# Design review: an antibody Fv against a GIY-YIG nuclease family protein

The target was a GIY-YIG nuclease family protein from Alphaproteobacteria.

Target sequence: MVRTFHVYILTSVNRNVMYVGVTNNLENRLAEHRSGKGSAFTRRYQVHTLVHAEEYQYIEDAIAREKEIKGWRRSKKDALIEVTNPSWADLFETMVVIDPSLRSG

Starting Fv, with heavy (HC) and light (LC) chains each numbered sequentially: VH: EVQLVESGGGLVQPGGSLRLSCAASGFTFSKYAIHWVRQAPGKGLEWVASIHVLVSRISYADSVKGRFTISADTSKNTAYLQMNSLRAEDTAVYYCARASPPSIPDRLGYWGQGTLVTVSS VL: DIQMTQSPSSLSASVGDRVTITCRASQSIIIDLAWYQQKPGKAPKLLIYSFTNLQSGVPSRFSGSRSGTDFTLTISSLQPEDFATYYCQQESLFSAFALTFGQGTKVEIK

In silico complex, binder last:
Amino acid sequence: MVRTFHVYILTSVNRNVMYVGVTNNLENRLAEHRSGKGSAFTRRYQVHTLVHAEEYQYIEDAIAREKEIKGWRRSKKDALIEVTNPSWADLFETMVVIDPSLRSG
Amino acid sequence: EVQLVESGGGLVQPGGSLRLSCAASGFTFSKYAIHWVRQAPGKGLEWVASIHVLVSRISYADSVKGRFTISADTSKNTAYLQMNSLRAEDTAVYYCARASPPSIPDRLGYWGQGTLVTVSS
Amino acid sequence: DIQMTQSPSSLSASVGDRVTITCRASQSIIIDLAWYQQKPGKAPKLLIYSFTNLQSGVPSRFSGSRSGTDFTLTISSLQPEDFATYYCQQESLFSAFALTFGQGTKVEIK
């Protein structure tokens, strides 16, 4: 079984707060954030909308990318999101529509 | 019209170098992922490298990491693949391909006609 | 790397036959899948994206379907121009992470 790693960006509903993270199981990590069991930061600021994700084969590459993105100005983070997700749609909802087995509950 | 034209292929000895070019037209170059995909004679398709200029993303296949460098010159609408330390197993037709639409970077709707690289002593 | 395993590796068929090619993913979660056709000496051509959607200009005799991690390309009535090699490729919702092609299925005339 091939393991994958994701660098992901969450936002608050009004897009004012962003969280950049790395995980080896995106579906489980999103469920944790939405249920309030994620990081204290995402719970405090209600940062739950998945607006961007990138897949990596190696954890080192994912960590390096996460650090790179965290260092960007907000306008560059916005540009990254808008290339693949111009409507800022919740990508988790897109995942569930394409593959209903991803609906956990 | 979207067009991709590869050039720079040829015969080279093991350990040598070549630079391939993918000249693009008909679209905003920096907005789309550009991929190099190769095919050894009689074999299947193998992804090599990708670049997305706008979002600063570059990726390499393990088989070429450290030997090949993908780059782009946005002013010329051209992507490049610098291939160093070439081996016999790098012998292939090299295609460049563009994503379609831009929001699905790994859907390869546009392909060039390919350029042949032969690595032989 | 995620593996896409195609079967059969080759097949022989007559004009008018129904041809079925299967691609299986090594992971249980696959977001999207595309099919490509390649004729000798030519670049690949996108046929089907997102499991079932025909690319513009592709004849309706081509169709795609999914059952779990098994994906099928069907040619309902094989035509002389359909002799080619067919490849599946995983489409990622999350962009270019090590593009993965199946090994290919060569369709030959009987």
């Amino acid at each position: 079984m091939v393991r994958t790693f994701h660098v992901y960006i969450l936002t608050s509903v009004n897009r004012n707060v962003m969280y950049v993270g790395v995980t080896n199981n995106l579906e489980n990590r999103l469920a944790e954030h939405r249920s309030g069991k994620g990081s204290a930061f995402t719970r405090r600021y209600q940062v739950h909308t998945l607006v961007h994700a990138e897949e990596y084969q190696y954890i080192e590459d994912a960590i390096a990318r996460e650090k790179e993105i965290k260092g960007w100005r907000r306008s560059k983070k916005d540009a990254l999101i808008e290339v693949t997700n111009p409507s800022w749609a919740d990508l988790f909802e897109t995942m569930v529509v394409i593959d209903p087995s991803l609906r956990s509950g | 019209e979207v067009q991709l034209v590869e050039s720079g292929g040829g015969l080279v000895q093991p350990g040598g170098s070549l630079r391939l070019s993918c000249a693009a037209s008909g679209f905003t170059f920096s907005k789309y992922a550009i991929h190099w995909v190769r095919q050894a004679p009689g074999k299947g398709l193998e992804w090599v490298a990708s670049i997305h200029v706008l979002v600063s993303r570059i990726s390499y296949a393990d088989s070429v990491k450290g030997r090949f460098t993908i780059s782009a010159d946005t002013s010329k609408n051209t992507a490049y693949l610098q291939m160093n330390s070439l081996r016999a197993e790098d012998t292939a037709v090299y295609y460049c391909a563009r994503a379609s639409p831009p929001s699905i970077p790994d859907r390869l709707g546009y392909w060039g006609q390919g350029t042949l690289v032969t690595v032989s002593s | 790397d995620i593996q896409m395993t195609q079967s059969p590796s080759s097949l022989s068929a007559s004009v008018g036959d129904r041809v079925t090619i299967t691609c299986r993913a090594s992971q249980s979660i696959i977001i999207d899948l595309a099919w490509y056709q390649q004729k000798p000496g030519k670049a690949p051509k996108l046929l089907i994206y997102s499991f079932t959607n025909l690319q513009s200009g592709v004849p309706s005799r081509f169709s795609g379907s999914r059952s779990g991690t098994d994906f099928t390309l069907t040619i309902s009535s094989l035509q002389p121009e359909d002799f080619a090699t067919y490849y599946c490729q995983q489409e990622s919702l999350f962009s270019a992470f090590a593009l993965t092609f199946g090994q290919g299925t060569k369709v030959e005339i009987k």

All structures and outcomes here were computed predictions, and binding was never measured.

## Round 1: LC I31R

LC I31R, in CDR-L1, was far superior to the starting design by the score and became the parent. Isoleucine had only grazed target I98, whereas arginine formed a salt bridge with target E55. The Fv repositioned, bringing LC Q27 against target V2 and LC F94 against target L50. Pairing a long, positive side chain with an acidic strand residue probably drove the gain.

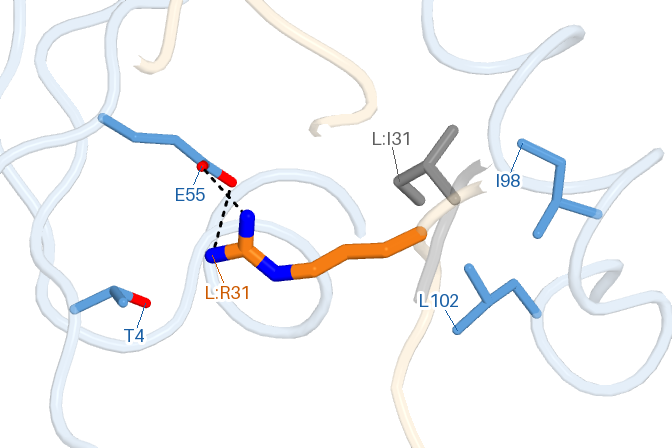
LC I31R, with the old side chain in gray, the new one in orange and target T4, E55, I98 and L102 in blue. Each close-up shows one of several predicted models, with close polar atoms joined by dashes; the description keeps to bonds found in a majority of the models.

## Round 2: LC F94W

LC F94W, in CDR-L3, was predicted to be damaging and was dropped. Phenylalanine had nestled among target H6, L26, L50, A53, L91 and M95. Tryptophan kept all but L91 and added a backbone hydrogen bond with target E55, but the Fv moved and lost HC contacts with target Y58, V83 and T84. The larger ring may not have fitted this mostly hydrophobic pocket without displacing the antibody.

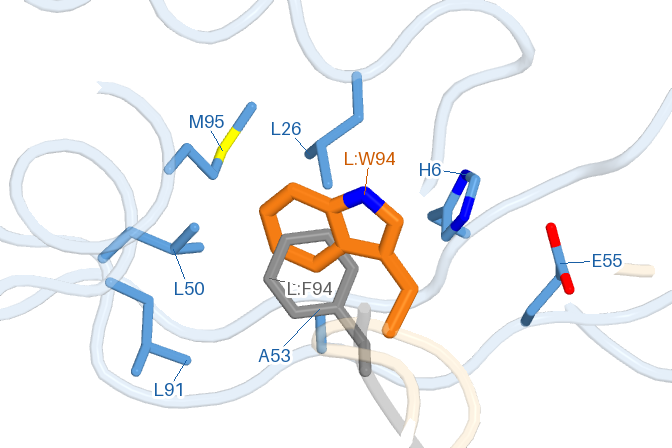
LC F94W among target H6, L26, L50, A53, E55, L91 and M95.

## Round 3: HC L54I

HC L54I, in CDR-H2, was far inferior by the score, so leucine stayed. It had rested against target V83, but the isoleucine variant could not be placed reliably, leaving no contacts to explain the loss. Branching next to the backbone may have suited this loop poorly.

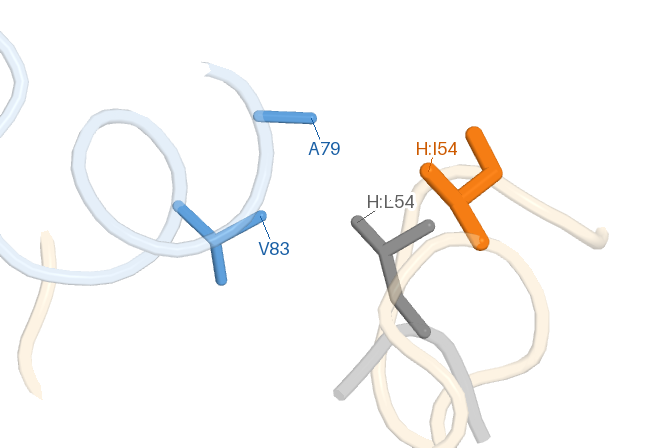
HC L54I beside target A79 and V83.

## Round 4: HC S103L

The CDR-H3 replacement HC S103L scored as inferior and was discarded. Serine had lain against target T84, while leucine only skimmed target V83. The rearranged complex gained contacts with target W72 and I98, but HC L54 left target V83 and HC D62 lost its hydrogen bond to target Y58. There was perhaps too little room for leucine.

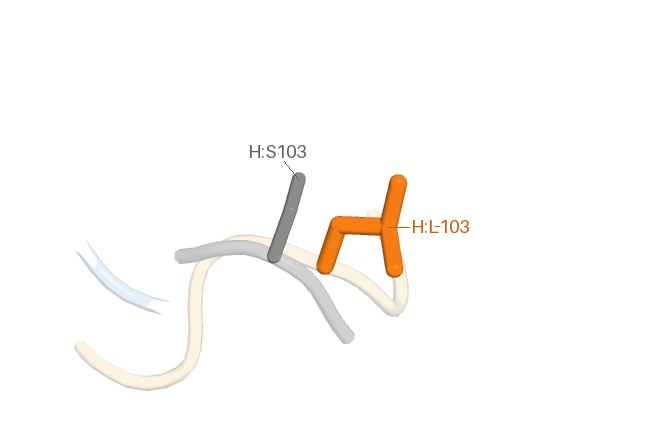
HC S103L, with the old binder overlaid on the new pose and no target residue near enough to draw.

## Round 5: LC Q27F

LC Q27F was predicted to be damaging, and the parent stood. Glutamine in CDR-L1 had contacted target V2; phenylalanine merely brushed target M1, E55 and I98. Neighbouring LC residues settled onto target M95 and I98, but the movement broke the salt bridge between LC R31 and target E55, a plausible cause of the decline.

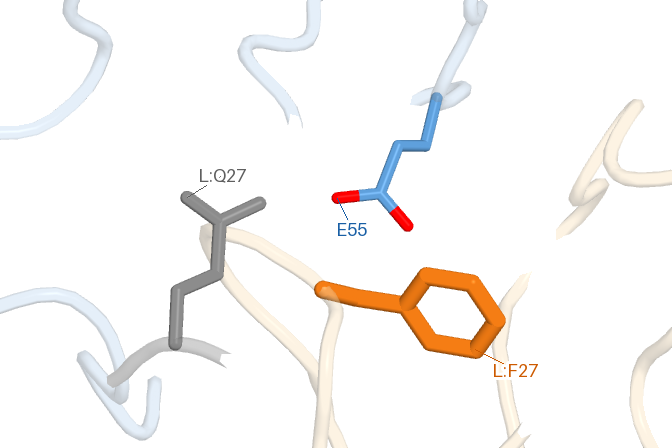
LC Q27F near target E55, with the old binder superimposed on the new pose.

## Round 6: HC V55F + HC R57N + LC I30V + LC D32S

Together, these replacements were predicted to be severely damaging, and none was kept. In CDR-H2, HC V55 had contacted target L80 and V83 and hydrogen-bonded through its backbone to target R65. HC R57 had lain along target E54 and Y56 and bonded to the target E55 backbone. LC I30 had met target D99, and LC D32 had grazed target I98. No reliable complex emerged, so no single replacement could be blamed.

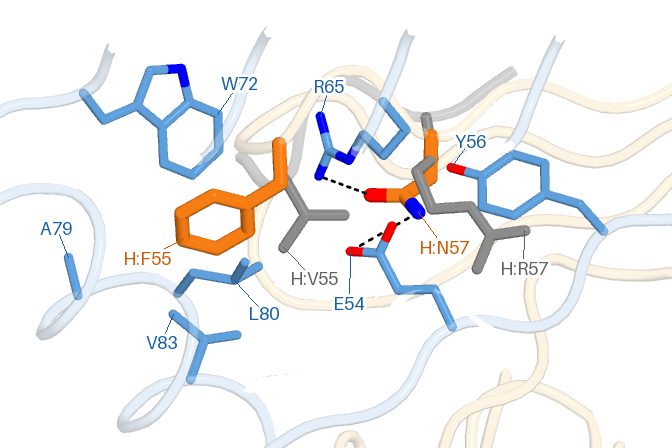
HC V55F + HC R57N with target E54, Y56, R65, W72, A79, L80 and V83.

## Round 7: LC S95N

LC S95N, in CDR-L3, was predicted to be tolerated, scoring about level with the parent, which was retained. Serine had made backbone-to-backbone hydrogen bonds with target A53 and E55. Asparagine bonded to the target A53 backbone and to target T84. As the Fv moved, LC F94 picked up a backbone bond to target E55, while HC contacts with target V83 and T84 lapsed. The gains and losses may have cancelled.

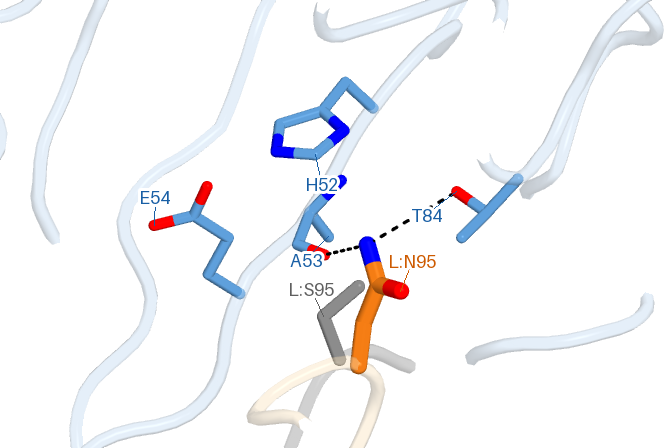
LC S95N beside target H52, A53, E54 and T84.

## Round 8: LC S95I

LC S95I was superior by the score and was carried forward. Of serine's backbone bonds, isoleucine kept the one to target E55, and it added packing against target E54. Elsewhere, LC I30 reached target E27, LC F51 target I98 and LC F97 target T4, although HC contacts with target E54 and Y58 were lost. Isoleucine favors an extended backbone and offers nonpolar surface, both of which probably suited the target's strand.

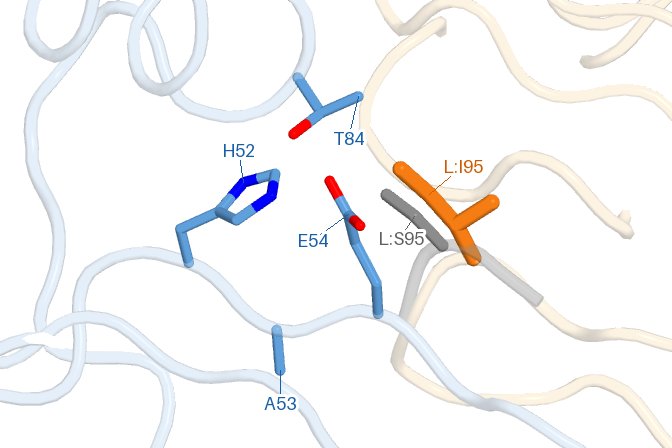
LC S95I beside target H52, A53, E54 and T84.

## Round 9: HC P102V + LC F94I

This pair was far inferior by the score and was set aside. HC P102, in CDR-H3, had lightly touched target V83 and T84, while LC F94 had filled the hydrophobic pocket. The variant gave no trustworthy pose. Losing the aromatic ring was a plausible cause, but removing proline could also have loosened CDR-H3.

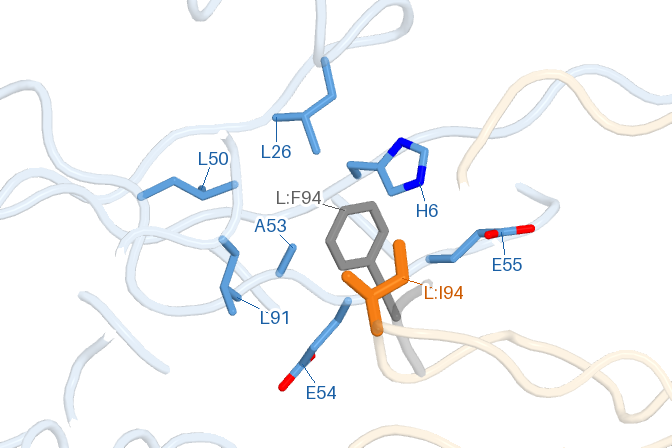
LC F94I among target H6, L26, L50, A53, E54, E55 and L91.

## Round 10: HC S103G + LC D32Q + LC F51S + LC F97T

The combination was predicted to be damaging and was not adopted. HC G103 grazed target T84 as serine had, and LC Q32 met target I98 more fully than aspartate. However, LC S51 in CDR-L2 lost phenylalanine's contact with target I98, and LC R66 lost its bond to that residue's backbone. LC T97 traded packing against target T4, E55, Y56 and Q57 for a hydrogen bond to the E55 backbone. Reduced aromatic packing may have mattered, though no replacement was tested alone.

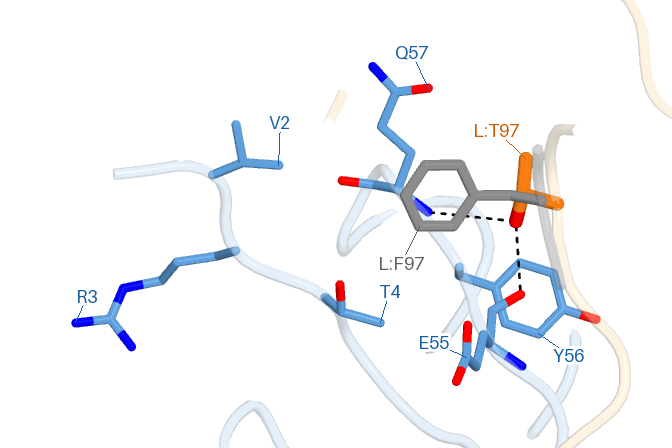
LC F97T with target V2, R3, T4, E55, Y56 and Q57.

## Round 11: LC I95S + LC A96P

LC I95S + LC A96P scored as inferior, leaving the parent unchanged. Serine gave up isoleucine's packing against target E54 and its backbone bond with target E55. Proline contacted target T84, where alanine had skimmed target E55. The Fv resettled, with HC S56 bonding to target R65 and K76 but HC R57 leaving target E55 and Y56. Given round 8, the return to serine probably contributed.

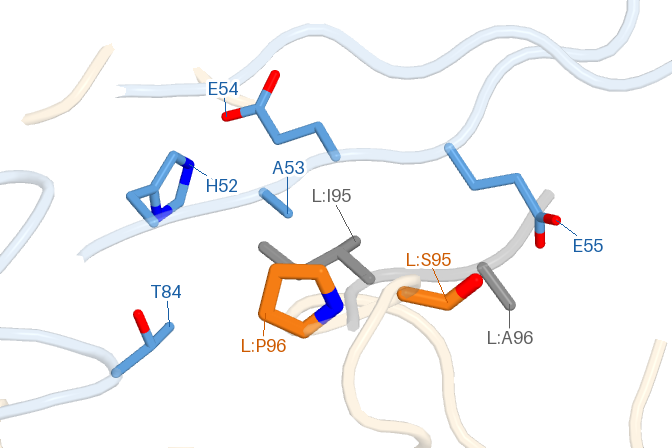
LC I95S + LC A96P with target H52, A53, E54, E55 and T84.

## Round 12: HC I104S + LC A96P

HC I104S + LC A96P was predicted to be advantageous, and both entered the parent. Neither residue at HC 104, in CDR-H3, engaged the target consistently, and proline at LC 96 only brushed target E55, like alanine. The contacts did not explain the gain. Proline may have stiffened CDR-L3, or serine may have suited CDR-H3 better.

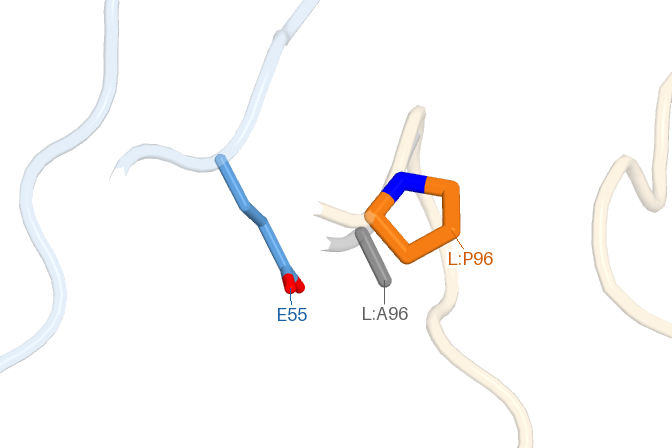
LC A96P near target E55.

## Round 13: HC H52F + LC I30L + LC D32K + LC F97S

This set was superior by the score and became the parent. HC F52, in CDR-H2, turned histidine's glancing contact with target V83 and T84 into packing, and LC K32 did likewise at target I98. LC L30 kept target E27, I98 and L102 but released M95 and D99. LC S97 kept target E55 and Y56 but released T4 and Q57. HC D62 regained its hydrogen bond to target Y58. A nonpolar ring and lysine's long aliphatic stem plausibly suited the helical surfaces, but neither was isolated.

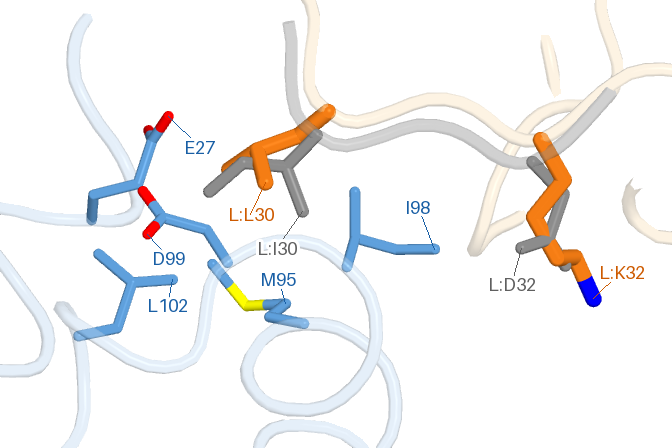
LC I30L + LC D32K with target E27, M95, I98, D99 and L102.

## Round 14: LC F51Y

LC F51Y was neutral by the score and was not taken up. Phenylalanine had leaned on target I98, which tyrosine hardly reached. Close packing there was apparently not essential, at least while a ring remained.

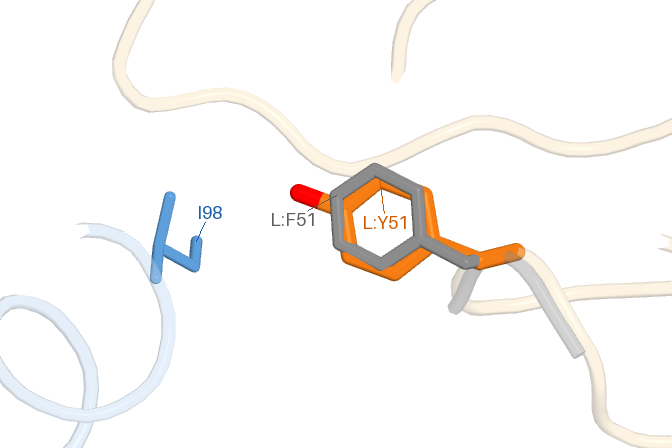
LC F51Y beside target I98.

## Round 15: LC L30I

The reversion LC L30I was predicted to be tolerated, with no clear change, so leucine remained. Isoleucine kept the contacts with target E27, I98 and L102 and recovered M95 and D99. This suggested that the gain in round 13 came from among the other replacements.

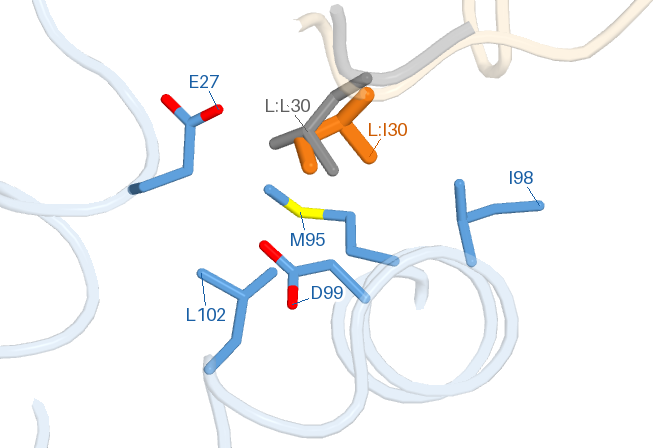
LC L30I with target E27, M95, I98, D99 and L102.

## The resulting design

The best design carried HC H52F + HC I104S + LC I30L + LC I31R + LC D32K + LC S95I + LC A96P + LC F97S. It was far superior to the start by the score, and its interface was predicted with confidence.

Final sequence: VH: EVQLVESGGGLVQPGGSLRLSCAASGFTFSKYAIHWVRQAPGKGLEWVASIFVLVSRISYADSVKGRFTISADTSKNTAYLQMNSLRAEDTAVYYCARASPPSSPDRLGYWGQGTLVTVSS VL: DIQMTQSPSSLSASVGDRVTITCRASQSILRKLAWYQQKPGKAPKLLIYSFTNLQSGVPSRFSGSRSGTDFTLTISSLQPEDFATYYCQQESLFIPSALTFGQGTKVEIK

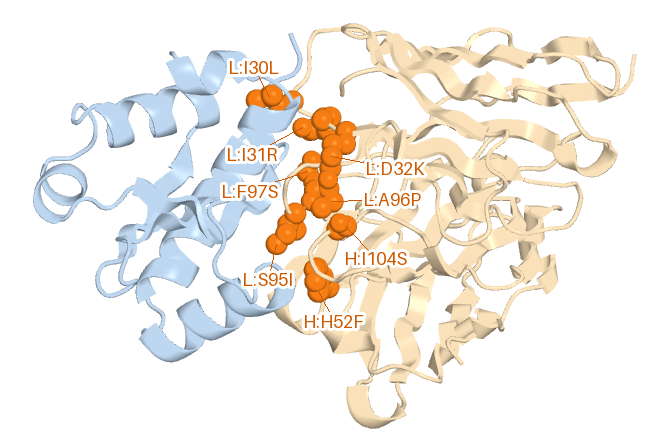
The whole final complex, with the target in pale blue, the binder in pale orange and side chains differing from the start as orange spheres.

## What the predictions favored

Along the target strand from A53 to Y56, the predictions favored arginine at LC 31 to pair with target E55, and isoleucine at LC 95 to combine backbone hydrogen bonding with packing. HC R57 also held this strand. The adjoining hydrophobic pocket was best served by phenylalanine at LC 94.

On the target's helices, they favored mostly nonpolar contact: HC F52, L54 and V55 around target L80, V83 and T84, and LC L30, K32, F51 and L93 around target I98. Leucine or isoleucine served at LC 30, and phenylalanine or tyrosine at LC 51. HC F52 and S104, like LC K32, P96 and S97, were supported only in combinations.

The predictions argued against tryptophan at LC 94, phenylalanine at LC 27, leucine at HC 103 and especially isoleucine at HC 54. Combinations that removed the LC F94 ring, or replaced HC V55 and R57, also fared very poorly.